Scientist: Our target is a RelE/ParE family toxin from a type II toxin-antitoxin system in Synergistota, and the binder is a nanobody.

The target sequence is: MVNQGHQSIPSWIVVFSDETVLQEFNSIPIDLQASLTHVIEMIQDLGLTAVGMPYVKHVEEELWELRARAKSGIARGLYVTRSGRRVFILRVIHKKTQKLRRSDIDIARERARRVPG

The starting nanobody is: DVQLVESGGGLVQAGGSLRVSCAASGRGFVLPAMGWFRQAPGKEREFVAAINHVRNRTYYADSVKGRFTISRDSAKNTVYLQMNSLKPEDTAVYYCAANEAFITKPRLKESDYDYWGQGTQVTVSS

The two are predicted to dock like this:
Amino acid sequence: MVNQGHQSIPSWIVVFSDETVLQEFNSIPIDLQASLTHVIEMIQDLGLTAVGMPYVKHVEEELWELRARAKSGIARGLYVTRSGRRVFILRVIHKKTQKLRRSDIDIARERARRVPG
Amino acid sequence: DVQLVESGGGLVQAGGSLRVSCAASGRGFVLPAMGWFRQAPGKEREFVAAINHVRNRTYYADSVKGRFTISRDSAKNTVYLQMNSLKPEDTAVYYCAANEAFITKPRLKESDYDYWGQGTQVTVSS
């Protein structure tokens, strides 16, 4: 039996909203980069709806966070979703505590205004 | 739309060098994976080099290792392929390719890329 569908099977993609966010990701400890990468891969492979706690958490309004843990602490990726099964990562943070700062949320919301869709 | 435009192709003597460029335009997406493929007349398109955003890892086809270097200027949304020690068998149309999705593994196949340029001709004479 061979799957001969002519349409692409819809998949989720995760993108960085700009180069600044990419630099934020590249600047966190390597173990956290690896852990956050694993969460992102799960979203792309299984879909956002299949990935839940402890990996994702609502923040406010349209804003959500991806969460990953490693020896170096916690990585957080603030994100929004857009049509076409897209996740835009707007801010990457390494925190030793659980609490997001208002400034992190404000930065992510400003960046969200510039993503398509 | 993302559009990719290659430039810098041309005629060069064997043993010479050439740098081709690929500029991305359109919406300001980050393109975490960019790469180069090439197609010689009568042959299938083949992988040449790729760069991804994770620690700026680079990957090369065995036939070009040590001679070609891929690099990226994110401020200009441009990827470069520096080609040194060129051989006549490097003659081909060189295509730029890109993907906007987060990339954690090497992207060595055509099917791994969503966006393609029109190509630039590189001809290496004896």

Numbering runs sequentially along each chain, with no antibody scheme. What is the site like?

Colleague: It spans the target's strand residues I13 to F16, R86 and F88, nearby loops, and helical residues between E19 and Q44. The structures here are modeled, so every effect on binding is a prediction rather than a measurement.

Scientist: Each step modifies the reference, our best design so far. First is F29Y in CDR1, where phenylalanine rests against target F88 and P116. Is binding preserved?

Colleague: Yes, essentially preserved in the prediction, so the reference stands. Tyrosine gives up that packing and only grazes target D18, which suggests the packing contributes little.

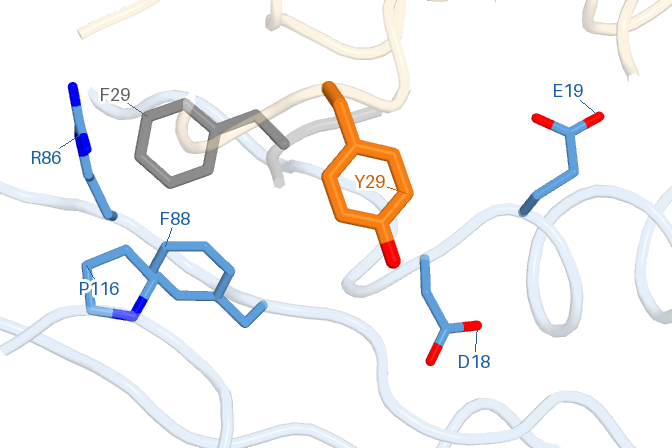
F29Y near target D18, F88 and P116, with the old side chain gray, the new one orange and target residues blue. Each close-up shows one of several predicted models, with close polar atoms joined by dashes; a bond that most other predictions lack is treated as absent in the text.

Scientist: Next, F29K comes with F102N. In CDR3, F102 contacts target V14, F16, F25, T37 and I40, and its backbone hydrogen-bonds to V14 and Q44. Is this variant worth pursuing?

Colleague: No, it is predicted to bind worse. The model cannot place it reliably, and this step alone cannot separate the substitutions.

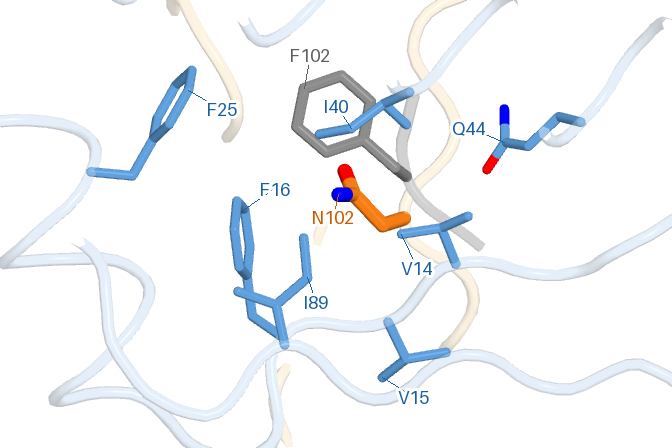
F102N, from the paired substitution, near target V14, F16, F25 and I40.

Scientist: F102N alone, then, replacing that same ring: keep or toss?

Colleague: Toss; predicted binding worsens, again without a reliable placement. A small, polar asparagine probably cannot stand in for phenylalanine on such a hydrophobic patch. That could account for the previous result without any harm from F29K.

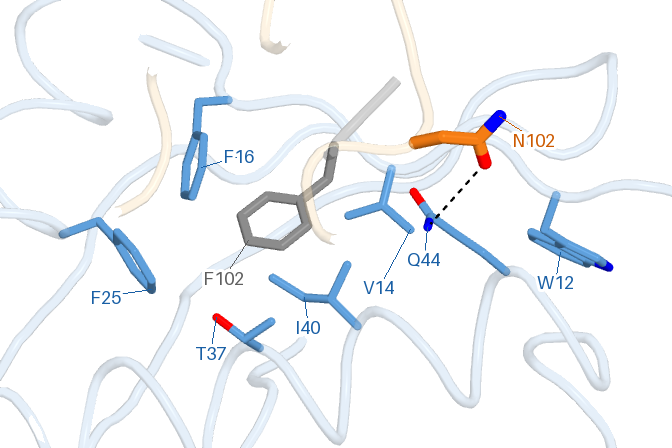
F102N among target V14, F16, F25, T37 and I40.

Scientist: In CDR2, H53 only brushes target L22 and N26. Could H53L cost the binder some grip?

Colleague: No, the modeled grip tightens, and this becomes the reference. Leucine settles against target L22, while the backbones of binder L53 and R55 gain hydrogen bonds to target N26. A nonpolar side chain likely suits L22 better and helps seat the loop.

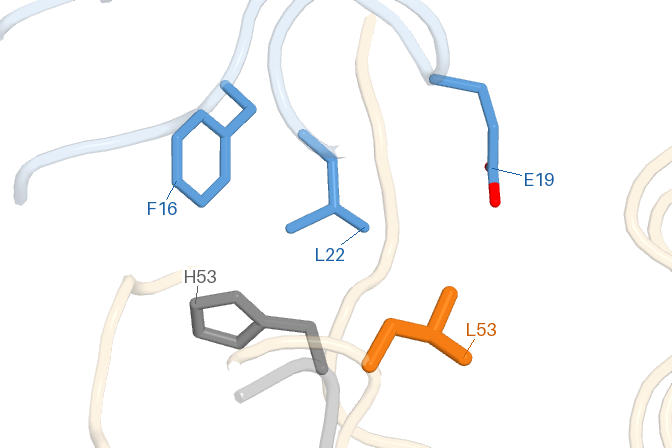
H53L beside target F16, E19 and L22.

Scientist: Suppose we introduce K109R in CDR3, where lysine has no lasting contact with the target. What happens to binding?

Colleague: Little change is expected, so lysine stays. Arginine makes no stable contact either, and swapping positive charges away from the interface probably matters little.

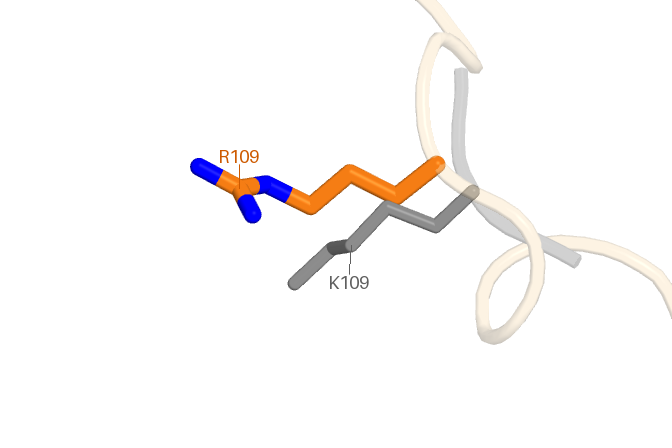
K109R, with no target residue close enough to show.

Scientist: Now R55G with L108I. The binder's R55 bonds to target N26 through its backbone, while L108 in CDR3 has no persistent target contact. Is binding preserved?

Colleague: No, it is predicted to fall sharply, and the pair is dropped. No dependable bound arrangement emerges. Glycine may make CDR2 too flexible, though either substitution could be responsible.

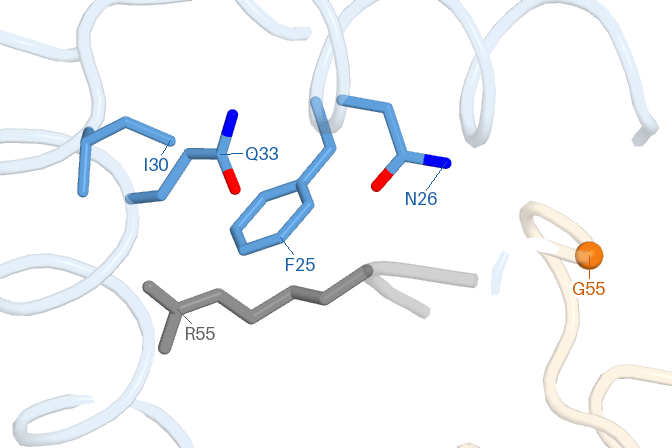
R55G, with the paired variant laid onto the reference pose, near target F25, N26, I30 and Q33.

Scientist: F102L replaces the ring lying against target V14, F16, F25, T37 and I40. Is it worth pursuing?

Colleague: No, it binds worse in the model. Leucine keeps the backbone hydrogen bonds but misses target F25 and T37, and binder A101 loses target I13. With asparagine also faring worse, this patch seems to need phenylalanine's size and shape as well as its hydrophobicity.

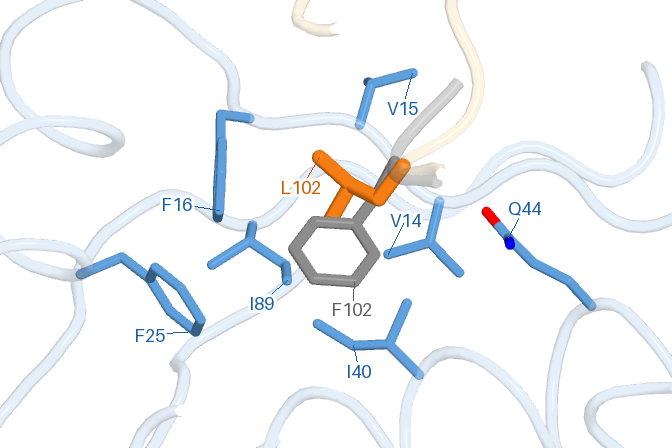
F102L among target V14, F16, F25 and I40.

Scientist: In CDR2, R55 has its backbone bond to target N26, and N56 lightly touches the same residue. R55P with N56D: keep or toss?

Colleague: Toss; computed binding worsens greatly. Neither new residue holds a contact, and binder L53 also loses its bond to target N26. Proline restricts the backbone and lacks an amide hydrogen, so it may distort the loop, but aspartate's charge could contribute too.

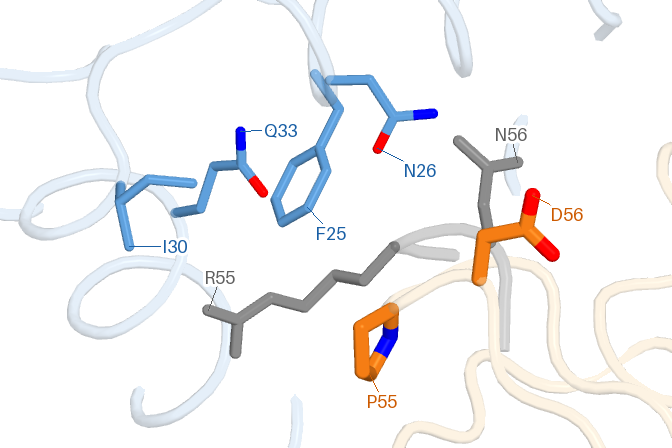
R55P and N56D near target F25, N26, I30 and Q33.

Scientist: T104 in CDR3 leans on target T37 and hydrogen-bonds to E41. Could T104S loosen the grip?

Colleague: No, the predicted grip stays about as before, and the reference keeps threonine. Serine retains the bond to target E41 but loses the T37 packing, so threonine's methyl group seems dispensable.

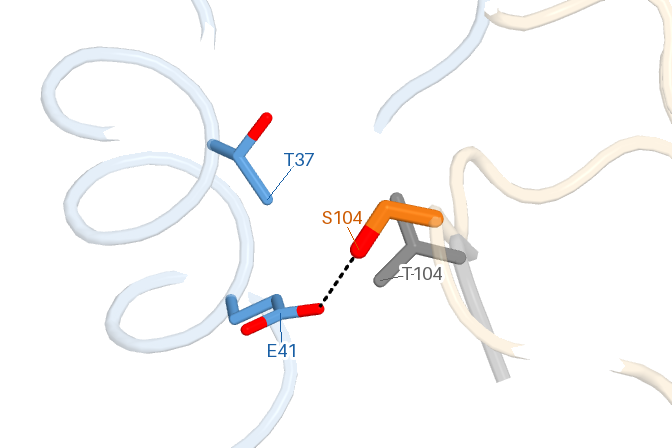
T104S beside target T37 and E41.

Scientist: Suppose L53Y replaces the leucine that contacts target L22 and bonds to N26. What happens?

Colleague: Binding is expected to weaken, so leucine stays. Tyrosine keeps those contacts, so they don't explain the loss. Since histidine also trails leucine, an aliphatic side chain may fit here better than a ring bearing polar atoms.

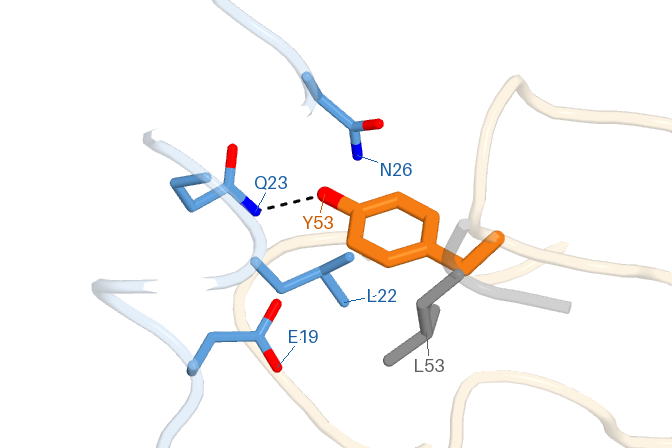
L53Y near target E19, L22, Q23 and N26.

Scientist: V54 in CDR2 sits against target F16 and F25. Is binding preserved with V54L?

Colleague: Yes, essentially preserved by prediction, and the reference is unchanged. Leucine meets the same rings, and the binder's framework S74 gains a hydrogen bond to target E19 without evident benefit. Either aliphatic residue apparently covers this spot adequately.

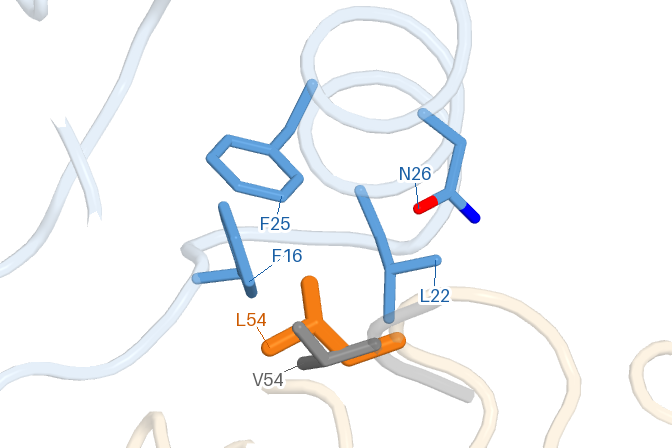
V54L beside target F16, L22, F25 and N26.

Scientist: F29Y returns, now on the H53L reference, where F29 contacts target V15, F88 and P116. Is it worth pursuing here?

Colleague: Not for binding, which is computed to be about the same. Tyrosine keeps target F88 and P116 this time but loses V15. Its hydroxyl seems to add nothing in either background, and phenylalanine stays.

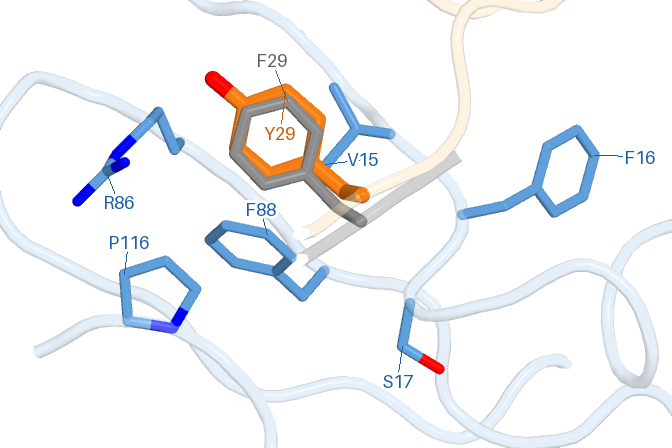
F29Y near target V15, F88 and P116.

Scientist: R55G by itself, at the residue whose backbone bonds to target N26: keep or toss?

Colleague: Toss; predicted binding is far worse, with no trustworthy placement, so the earlier drop needs no help from L108I. Glycine and the proline-containing variant both fare badly, suggesting that this position must hold a particular backbone shape. Even a backbone contact can depend on which residue makes it.

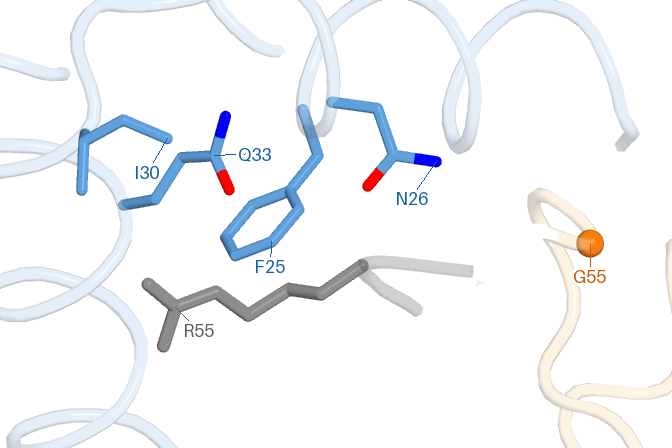
R55G, laid onto the reference pose, near target F25, N26, I30 and Q33.

Scientist: Binder L53 contacts target L22 and bonds to N26, which binder N56 skims. Could L53P with N56F cost some grip?

Colleague: Yes, the modeled grip loosens greatly, and neither is kept. Proline retains the backbone bond but leaves target L22, which the new phenylalanine now contacts. Binder F102 also loses its packing against target V14. A reshaped CDR2 may shift the wider interface, though neither substitution is isolated.

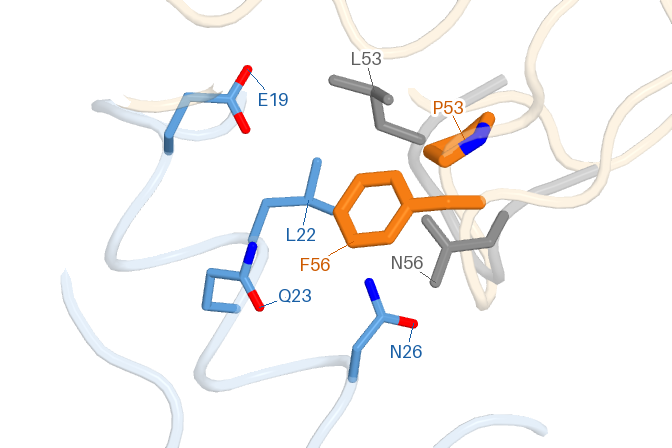
L53P and N56F near target E19, L22, Q23 and N26.

Scientist: G28 in CDR1 just reaches target S17, and I103 in CDR3 grazes target Q44. Suppose G28T and I103S go in together. What happens?

Colleague: Binding is predicted to improve, and both join the reference. Threonine lightly touches target S17 and R114, serine has no lasting contact, and binder T104 loses its bond to target E41. These contacts don't explain the gain, and neither substitution can take the credit alone.

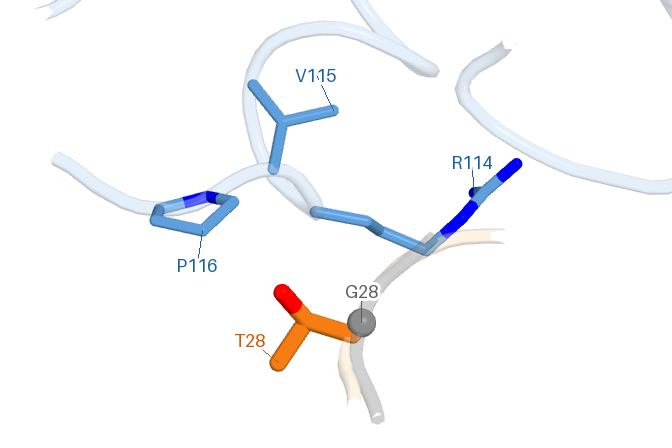
G28T near target R114, V115 and P116.

Scientist: Binder F29 now lies against target V15, S17, F88 and P116. Is binding preserved with F29N?

Colleague: Yes, essentially preserved in the model, so the reference stands. Asparagine keeps only target S17 and F88. Together with the tyrosine results, this suggests a tolerant position, however well packed the ring looks.

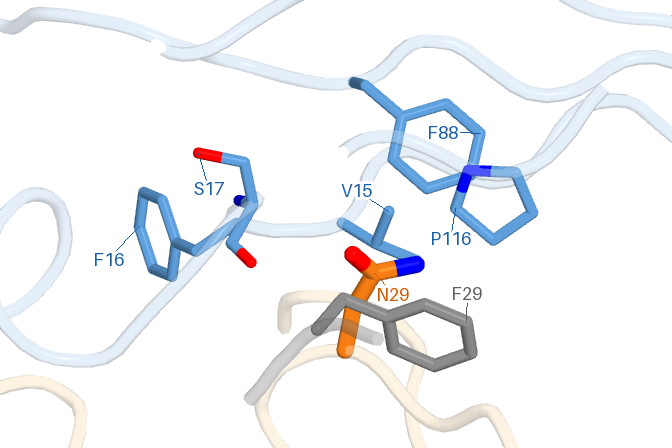
F29N near target V15, S17, F88 and P116.

Scientist: P32 in CDR1 has no consistent contact with the target. Is P32V worth pursuing?

Colleague: Yes, it is predicted to bind better and becomes the reference. Valine meets target F16, and binder E100 gains a salt bridge to target R86, while binder F29 loses target S17 and P116. Extra hydrophobic packing probably helps, and removing proline may let the loop adjust.

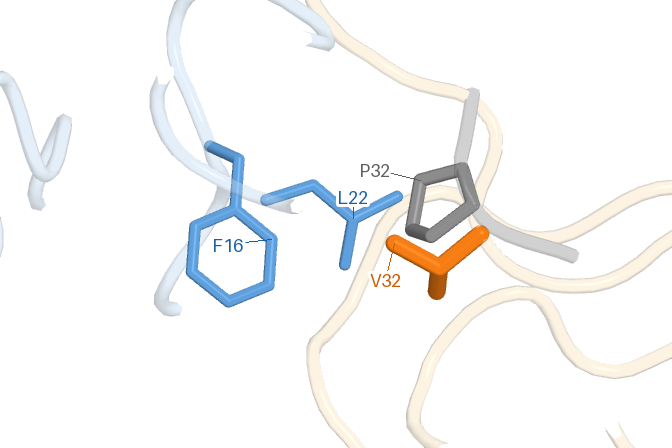
P32V beside target F16 and L22.

Scientist: Which design is best overall?

Colleague: The one carrying G28T, P32V, H53L and I103S. It is predicted to bind far better than the start, with moderate confidence in the modeled interface.

Its sequence is: DVQLVESGGGLVQAGGSLRVSCAASGRTFVLVAMGWFRQAPGKEREFVAAINLVRNRTYYADSVKGRFTISRDSAKNTVYLQMNSLKPEDTAVYYCAANEAFSTKPRLKESDYDYWGQGTQVTVSS

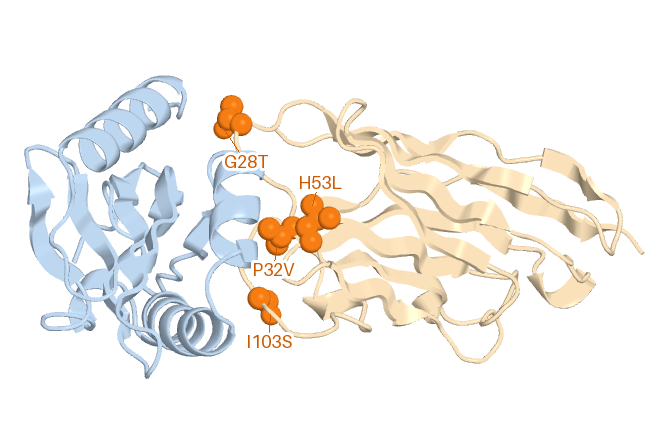
The whole final complex, with the target pale blue, the binder pale orange and side chains that differ from the start as orange spheres.

Scientist: So what does this target want from a binder?

Colleague: The predictions favor hydrophobic packing supported by backbone hydrogen bonds. Binder position 102 prefers phenylalanine, which reaches from target V14 and F16 across to F25, T37 and I40. Aliphatic residues suit the neighboring surface: binder L53 on target L22, binder V32 on target F16, and valine or leucine at 54 on target F25. CDR2 does best with R55 retained and the backbones of 53 and 55 bonded to target N26.

The final model also pairs the backbone of binder V30 with target F16, and has salt bridges from binder R72 and E100 to target E19 and R86 respectively, though no step tests those positions. Binder T28 and S103 are supported only as a pair, while positions 29, 104 and 109 tolerate the single substitutions tried.

The predictions argue against shrinking 102 to leucine or asparagine, placing histidine or tyrosine at 53, putting glycine at 55, or using either proline-containing pair in CDR2.